Mutations in a minibinder against a bacterial DUF86 domain-containing protein

The target was a bacterial DUF86 domain-containing protein, with the sequence: MRPEDTVRLRHLTEAATKAIGYSTDRTRADLDSDELLRLGLTKLVEIVGEAAKQVSPEVRTSYPEVPWTAAARMRDRLIHHYFDINLDLLWQTVTTDLPQLLAALPDIDDADPDLV

The starting binder had the sequence: EEEEEDESMEEEFLRALEALLYSPGPEADEFLFELLDVRSNGSREEARELLRAIRAFIEAIREEKRER

The two are predicted to dock like this:
């Protein structure tokens, strides 16, 4: 695994973990009333999508259970216009898609780039 | 001095967040992670220090964009 892929996987995992954590014990309605939560989760999903877009084909082949294409498109599906974010889709992404993505990811904290 | 008054910590967080959304790069990403953590778990003093640092970072980026 290339060092750049390790960094991208770490960023993806951290952003997904934070987004899930900040949505814990919240509701869909909180996206309407809490602008900081709404924008923060949007940016976290953007970070996930960007990292997923940039992993190498080798990583994609090594972890085929990870939905790389869907993850990469998460950002594109949410933001057609900077101030017109699809909040239903954002909520689904954070509460359903990100947990599935995170569960499919390898444990990069144990990854040792020197072993390969 | 024609700047808007800072009425609340929440408004300062929102301004910082919005500025970070439009700032590409890993440094802005790190500030975003810190901002969300401090909002959830930080003291008011930690929040003020972070917000000051973010404002300085954003101003530095804007200054670079203005130079020709």
């Amino acid at each position: 695994m290339r060092p750049e892929d390790t960094v991208r996987l770490r960023h993806l995992t951290e952003a997904a973990t934070k987004a899930i954590g900040y949505s814990t014990d919240r509701t869909r309605a909180d996206l309407d009333s809490d602008e900081l939560l709404r924008l923060g989760l949007t940016k976290l999903v953007e970070i996930v999508g960007e990292a997923a877009k940039q992993v190498s084909p080798e990583v994609r082949t090594s972890y085929p259970e990870v939905p790389w294409t869907a993850a990469a498109r998460m950002r594109d599906r949410l933001i057609h216009h900077y101030f017109d974010i699809n909040l239903d889709l954002l909520w689904q992404t954070v509460t359903t898609d990100l947990p599935q993505l995170l569960a499919a990811l390898p444990d990069i904290d144990d990854a040792d780039p020197d072993l390969v | 001095e024609e700047e808007e008054e800072d009425e609340s910590m929440e408004e300062e967080f929102l301004r910082a967040l919005e500025a970070l959304l439009y700032s590409p790069g890993p440094e802005a990403d790190e500030f975003l992670f810190e901002l969300l953590d401090v909002r959830s778990n930080g003291s008011r003093e930690e929040a003020r220090e972070l917000l000051r640092a973010i404002r300085a970072f954003i101003e530095a980026i804007r200054e670079e964009k203005r130079e020709r």

All structures and changes in binding were predicted by computation, and none was checked by measurement.

The first variant combined F13D and S23G. Binder F13, in helix 1, had rested on target L36, while the loop residue S23 had grazed target K43. The variant ranked worse than the start and could not be placed reliably on the target. A charge beside the target leucine may have been costly, although the glycine could also have loosened the loop.

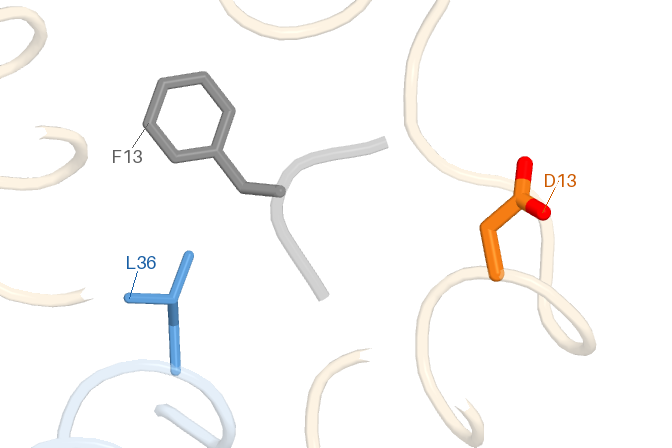
F13D near target L36, overlaid on the earlier pose, with the old side chain gray, the new one orange and the target blue. Here and below, any dashes link polar atoms that lie close in one sampled model; the discussion ignores those that don't recur across predictions.

L14F, Y22S and L32D were tried next. Binder L14 had packed against target E35 and L36, binder Y22 had brushed target Y82 and F83, and binder L32 had lain against target K43. The predicted effect was negative, and the binding mode became uncertain. Aspartate can pair with lysine, but may have been a poor substitute for leucine's nonpolar packing.

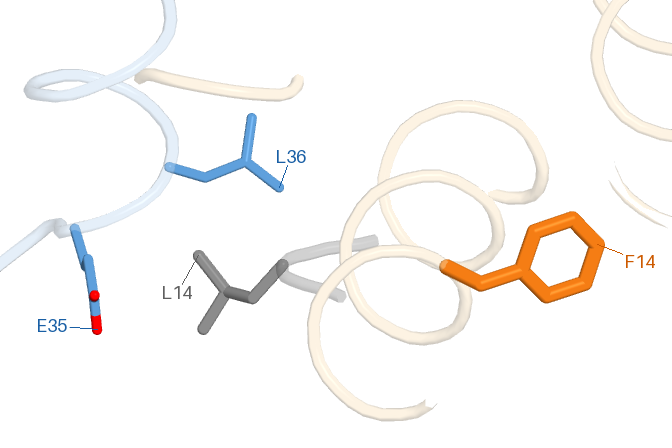
L14F overlaid on the earlier pose, with target E35 and L36.

F33Y, L36I and D37N altered helix 2. Binder F33 had contacted target E14, A15, K18, L44 and I47, binder L36 had covered target Y22, G40 and L44, and binder D37 had made a backbone hydrogen bond to target Y22. The calculation disfavored the set. No dependable structure emerged to show which mutation was responsible.

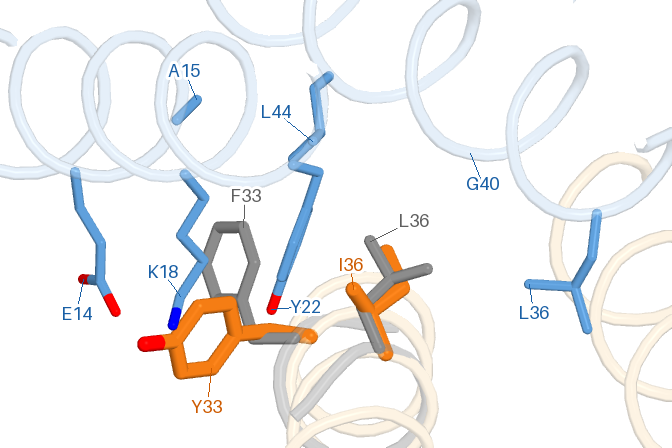
F33Y and L36I overlaid on the earlier pose, near target K18, Y22, G40 and L44.

Another variant carried E10Y, L20F and D29N. Binder E10 had sat near the like-charged target D34, L20 had lightly touched target K43, and D29 had leaned on target I47. The modelled interaction got weaker, with no clear placement. Any relief of charge repulsion was apparently outweighed, perhaps by the bulk of the new rings.

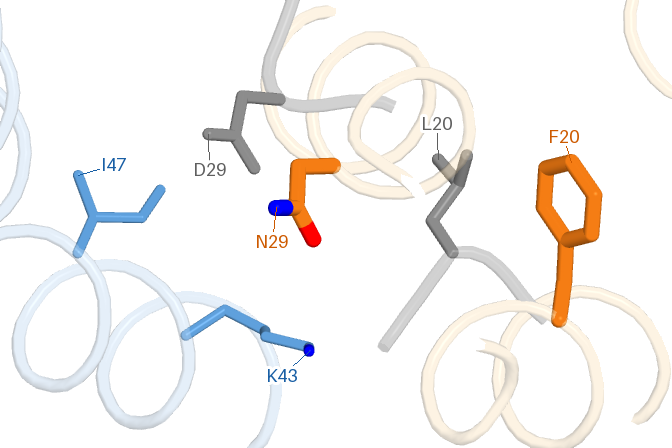
D29N and L20F, with target K43 and I47.

L17F, F33Y and R39H followed. Binder L17 had packed against target L36, L39 and G40, F33 had occupied the patch around target L44, and R39 had formed a salt bridge with target D34 while touching target L36. This variant ranked worse, so the start remained the best design so far. Its contacts were unresolved, but phenylalanine at binder position 17 may have crowded the target helix.

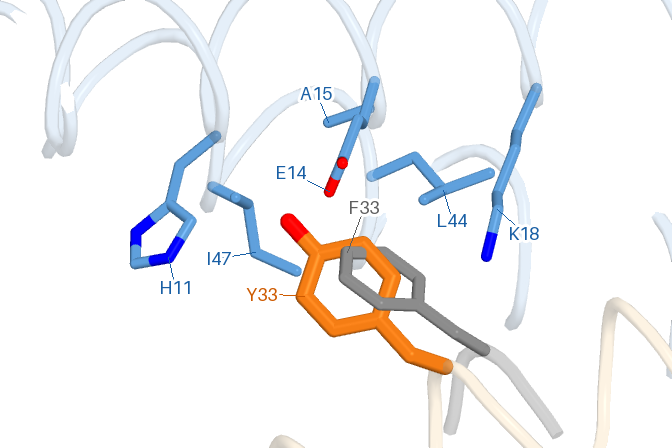
F33Y among target H11, E14, A15, K18, L44 and I47.

F13L, S40R and N41S were then combined. Binder F13 had rested on target L36, S40 had just reached target Y22, and N41 had no consistent partner. The result was expected to be a stronger binder, and all three mutations were kept. Binder R40 lay against target Y22 and hydrogen-bonded to the backbone of target G21, whereas L13 only skimmed target L36. Arginine's reach plausibly helped, even though binder R39 now sat near the like-charged target R26.

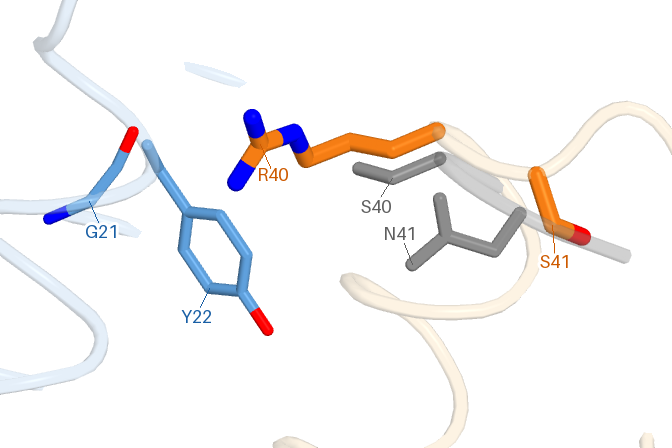
S40R and N41S, with target G21 and Y22.

That design received L13V, F33L and R39K. Binder L13 had skimmed target L36, and R39 had paired with target D34. Binder F33, besides its earlier contacts, had touched target H11 and made a backbone hydrogen bond to target Y22. The variant ranked far worse and had no trustworthy pose. Loss of the broad aromatic ring was a likely cause, though it was not tested alone.

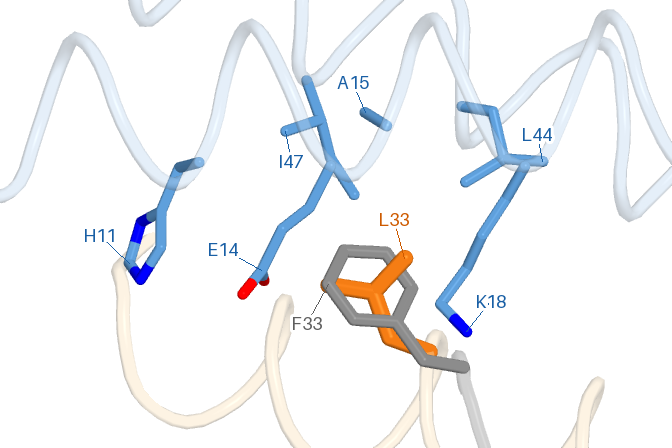
F33L among target H11, E14, A15, K18, L44 and I47.

L21A and L36D replaced two binder leucines, the first packed against target L39 and K43, the second against target Y22, G40 and L44. The predicted effect was strongly negative. No reliable complex was obtained, but alanine probably left a gap, and aspartate would have had to shed water to sit on a largely nonpolar surface.

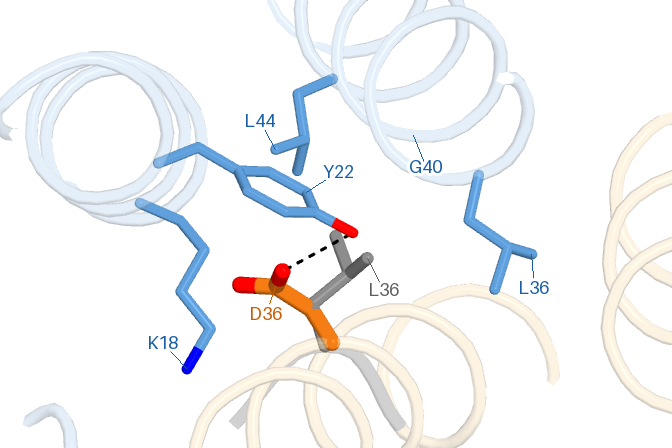
Binder L36D, with target K18, Y22, L36, G40 and L44.

E10T and F33I changed the binder glutamate near target D34 and the ring lying across target K18, L44 and their neighbors. The modelled interaction became much weaker, and its geometry was uncertain. As with F33L, the result suggested that a branched aliphatic side chain could not replace a flat ring.

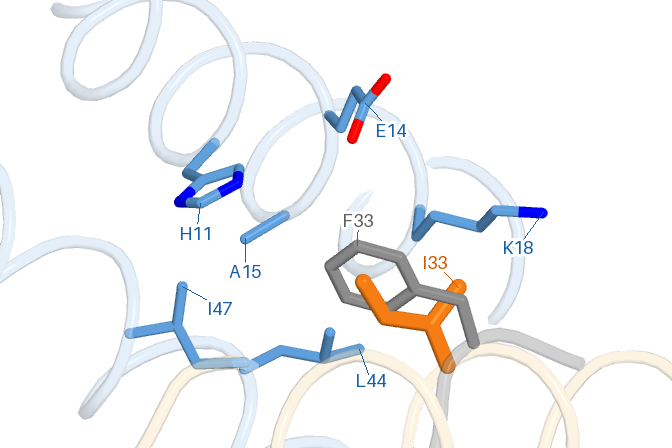
F33I among target H11, E14, A15, K18, L44 and I47.

P24D, F33Y, R39H and I54V were made together. Binder P24, in a loop, and I54, in helix 3, had no regular target contact, while F33 had covered the patch around target L44 and R39 had lain near target D34 and R26. The calculation favored this variant, which became the best design so far. Binder D24 formed a salt bridge with target K43, despite the nearby target E46. Binder Y33 kept target E14, K18 and L44 and the backbone bond to target Y22, and H39 hydrogen-bonded to target D34 without the repulsion from target R26. These charge changes may have driven the gain. F33Y and R39H had earlier lost alongside L17F, which pointed to that mutation or to the different background.

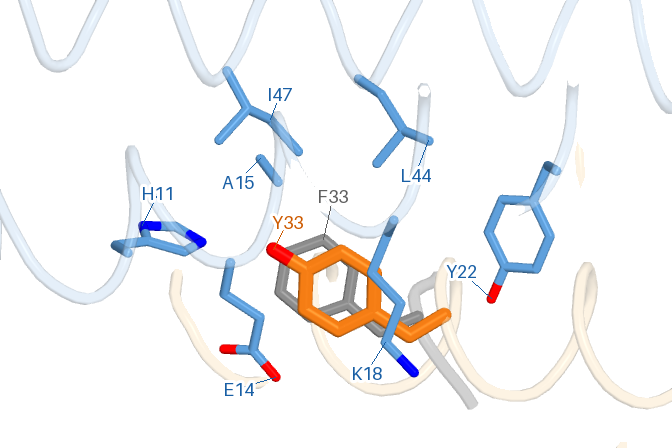
F33Y, with target E14, K18, Y22, L44 and their neighbors.

E18K and D29T came next. Binder E18 had faced the like-charged target E35, and D29 had hydrogen-bonded to target H11 while touching target I47. The predicted effect was positive, and both were carried forward. Binder K18 formed a salt bridge with target E35 and packed against target L39, while T29 scarcely reached target I47. Turning repulsion into attraction probably outweighed the losses, which included a backbone hydrogen bond from binder L21 to target K43 and binder L32's contact with target L44.

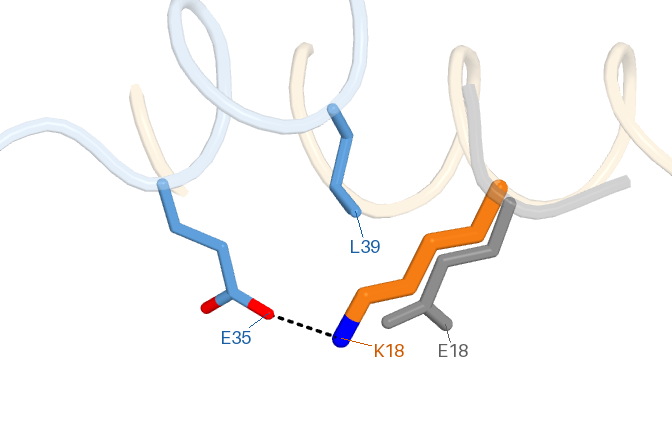
E18K, with target E35 and L39.

L32F and L36K altered the binder leucine beside target K43 and the one over target Y22, G40 and L44. This variant was expected to be a much weaker binder and could not be positioned with confidence. Together with L36D, it suggested that binder position 36 tolerated neither charge, although both variants carried a second mutation.

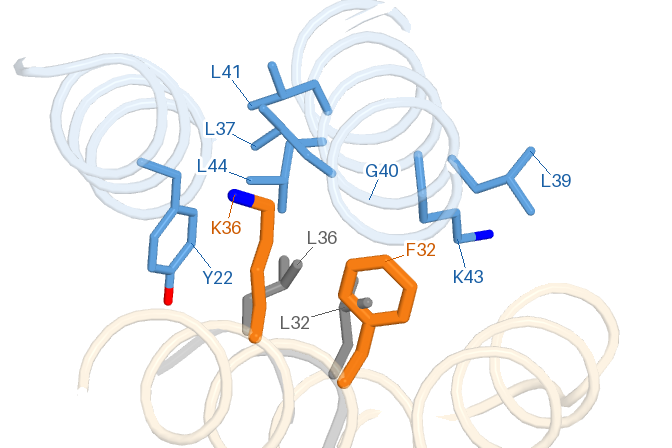
L36K and L32F overlaid on the earlier pose, near target Y22, G40, K43 and L44.

L17H was paired with D24L. In the best design so far, binder L17 had touched target L36 and L39, while D24 had no persistent contact in that model. The pair ranked far worse. Binder H17 retained only target L39, and binder L36 shifted from target L44 to target L36. A polar ring among leucines likely disturbed the packing, though removing the loop aspartate may have contributed.

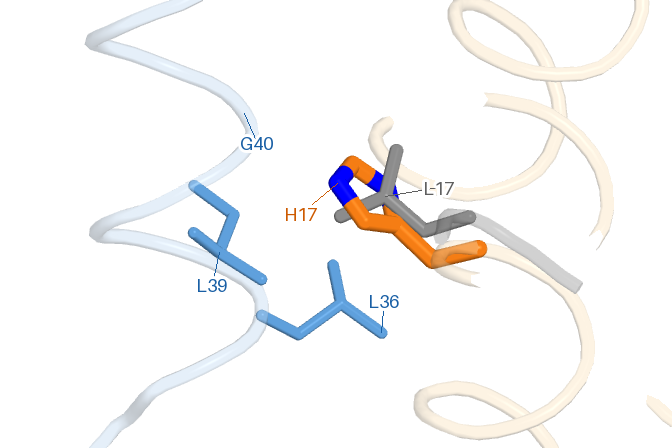
L17H, with target L36, L39 and G40.

L32Y and D37F were then introduced. Binder L32 had lain against target K43, and D37 had made a salt bridge with target K18 while hydrogen-bonding to and packing against target Y22. The calculation strongly disfavored the pair and gave no credible arrangement. Phenylalanine could supply neither polar interaction, and a ring at binder position 32 may have been too large.

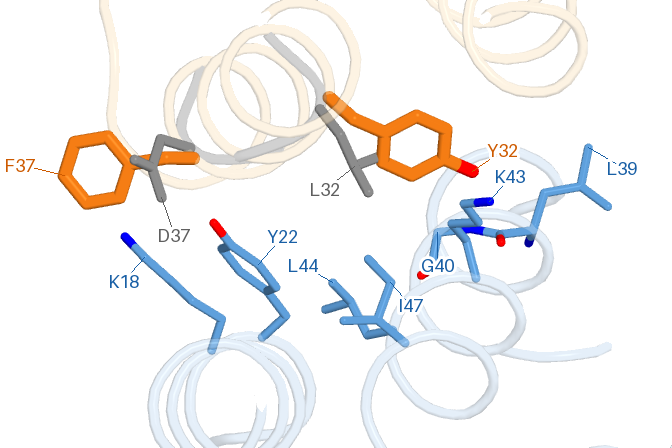
L32Y and D37F overlaid on the earlier pose, near target K18, Y22 and K43.

A further variant carried L13V, D37E and H39P. Binder L13 had grazed target L36, D37 had engaged target K18 and Y22, and H39 had hydrogen-bonded to target D34 and touched target L36. The modelled interaction got much weaker, leaving the new contacts unknown. Proline probably distorted helix 2, and the longer glutamate may have fitted its partners less well.

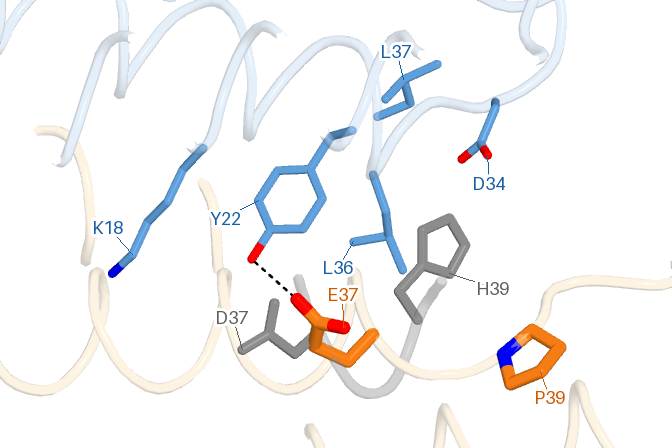
D37E and H39P, with target K18, Y22, D34, L36 and L37.

E1S and A53E changed the binder's N-terminus and helix 3, where neither original residue had a lasting target contact. The variant ranked better and was kept. The new residues also stayed clear of the target, and although binder L21 gained packing against target L39, the contacts did not clearly explain the improvement.

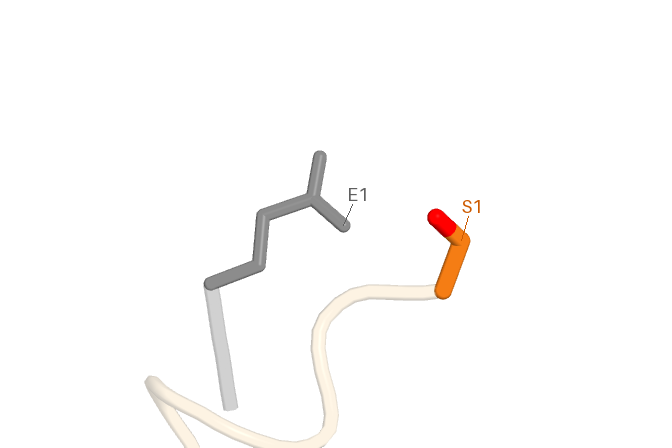
E1S, with the earlier binder overlaid on the new pose and no target residue close enough to draw.

This variant was the best overall, ranking far better than the start with a confidently predicted interface. It carried E1S, F13L, E18K, P24D, D29T, F33Y, R39H, S40R, N41S, A53E and I54V, giving the sequence: SEEEEDESMEEELLRALKALLYSDGPEATEFLYELLDVHRSGSREEARELLREVRAFIEAIREEKRER

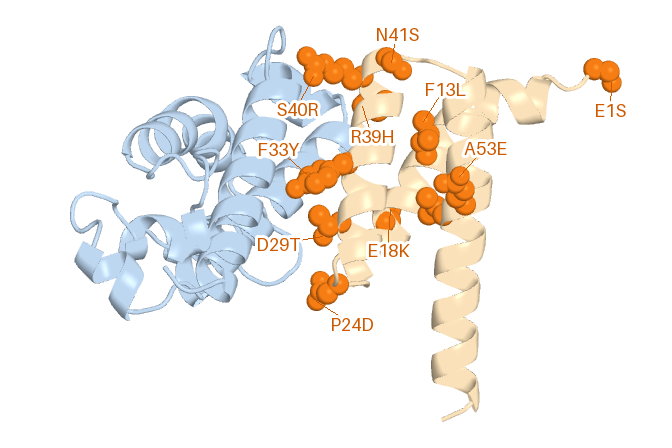
The final complex, with the target pale blue, the binder pale orange and the side chains that differ from the start as orange spheres.

Because mutations were always made in groups, preferences at single positions remained inferences. The predictions favored a nonpolar center, with binder leucines at 14, 17, 21, 32 and 36 covering the target helix from E35 to L44, and phenylalanine or tyrosine at binder position 33 against target K18 and L44. Around it they favored complementary polar side chains: binder K18 for target E35, binder D37 for target K18 and Y22, binder H39 for target D34, binder R40 along target Y22 and, less consistently, binder D24 for target K43. The binder changes to avoid, on these predictions, were charged, polar, smaller or aromatic replacements for the central leucines, an aliphatic residue at 33, loss of the aspartate at 37 and proline within helix 2.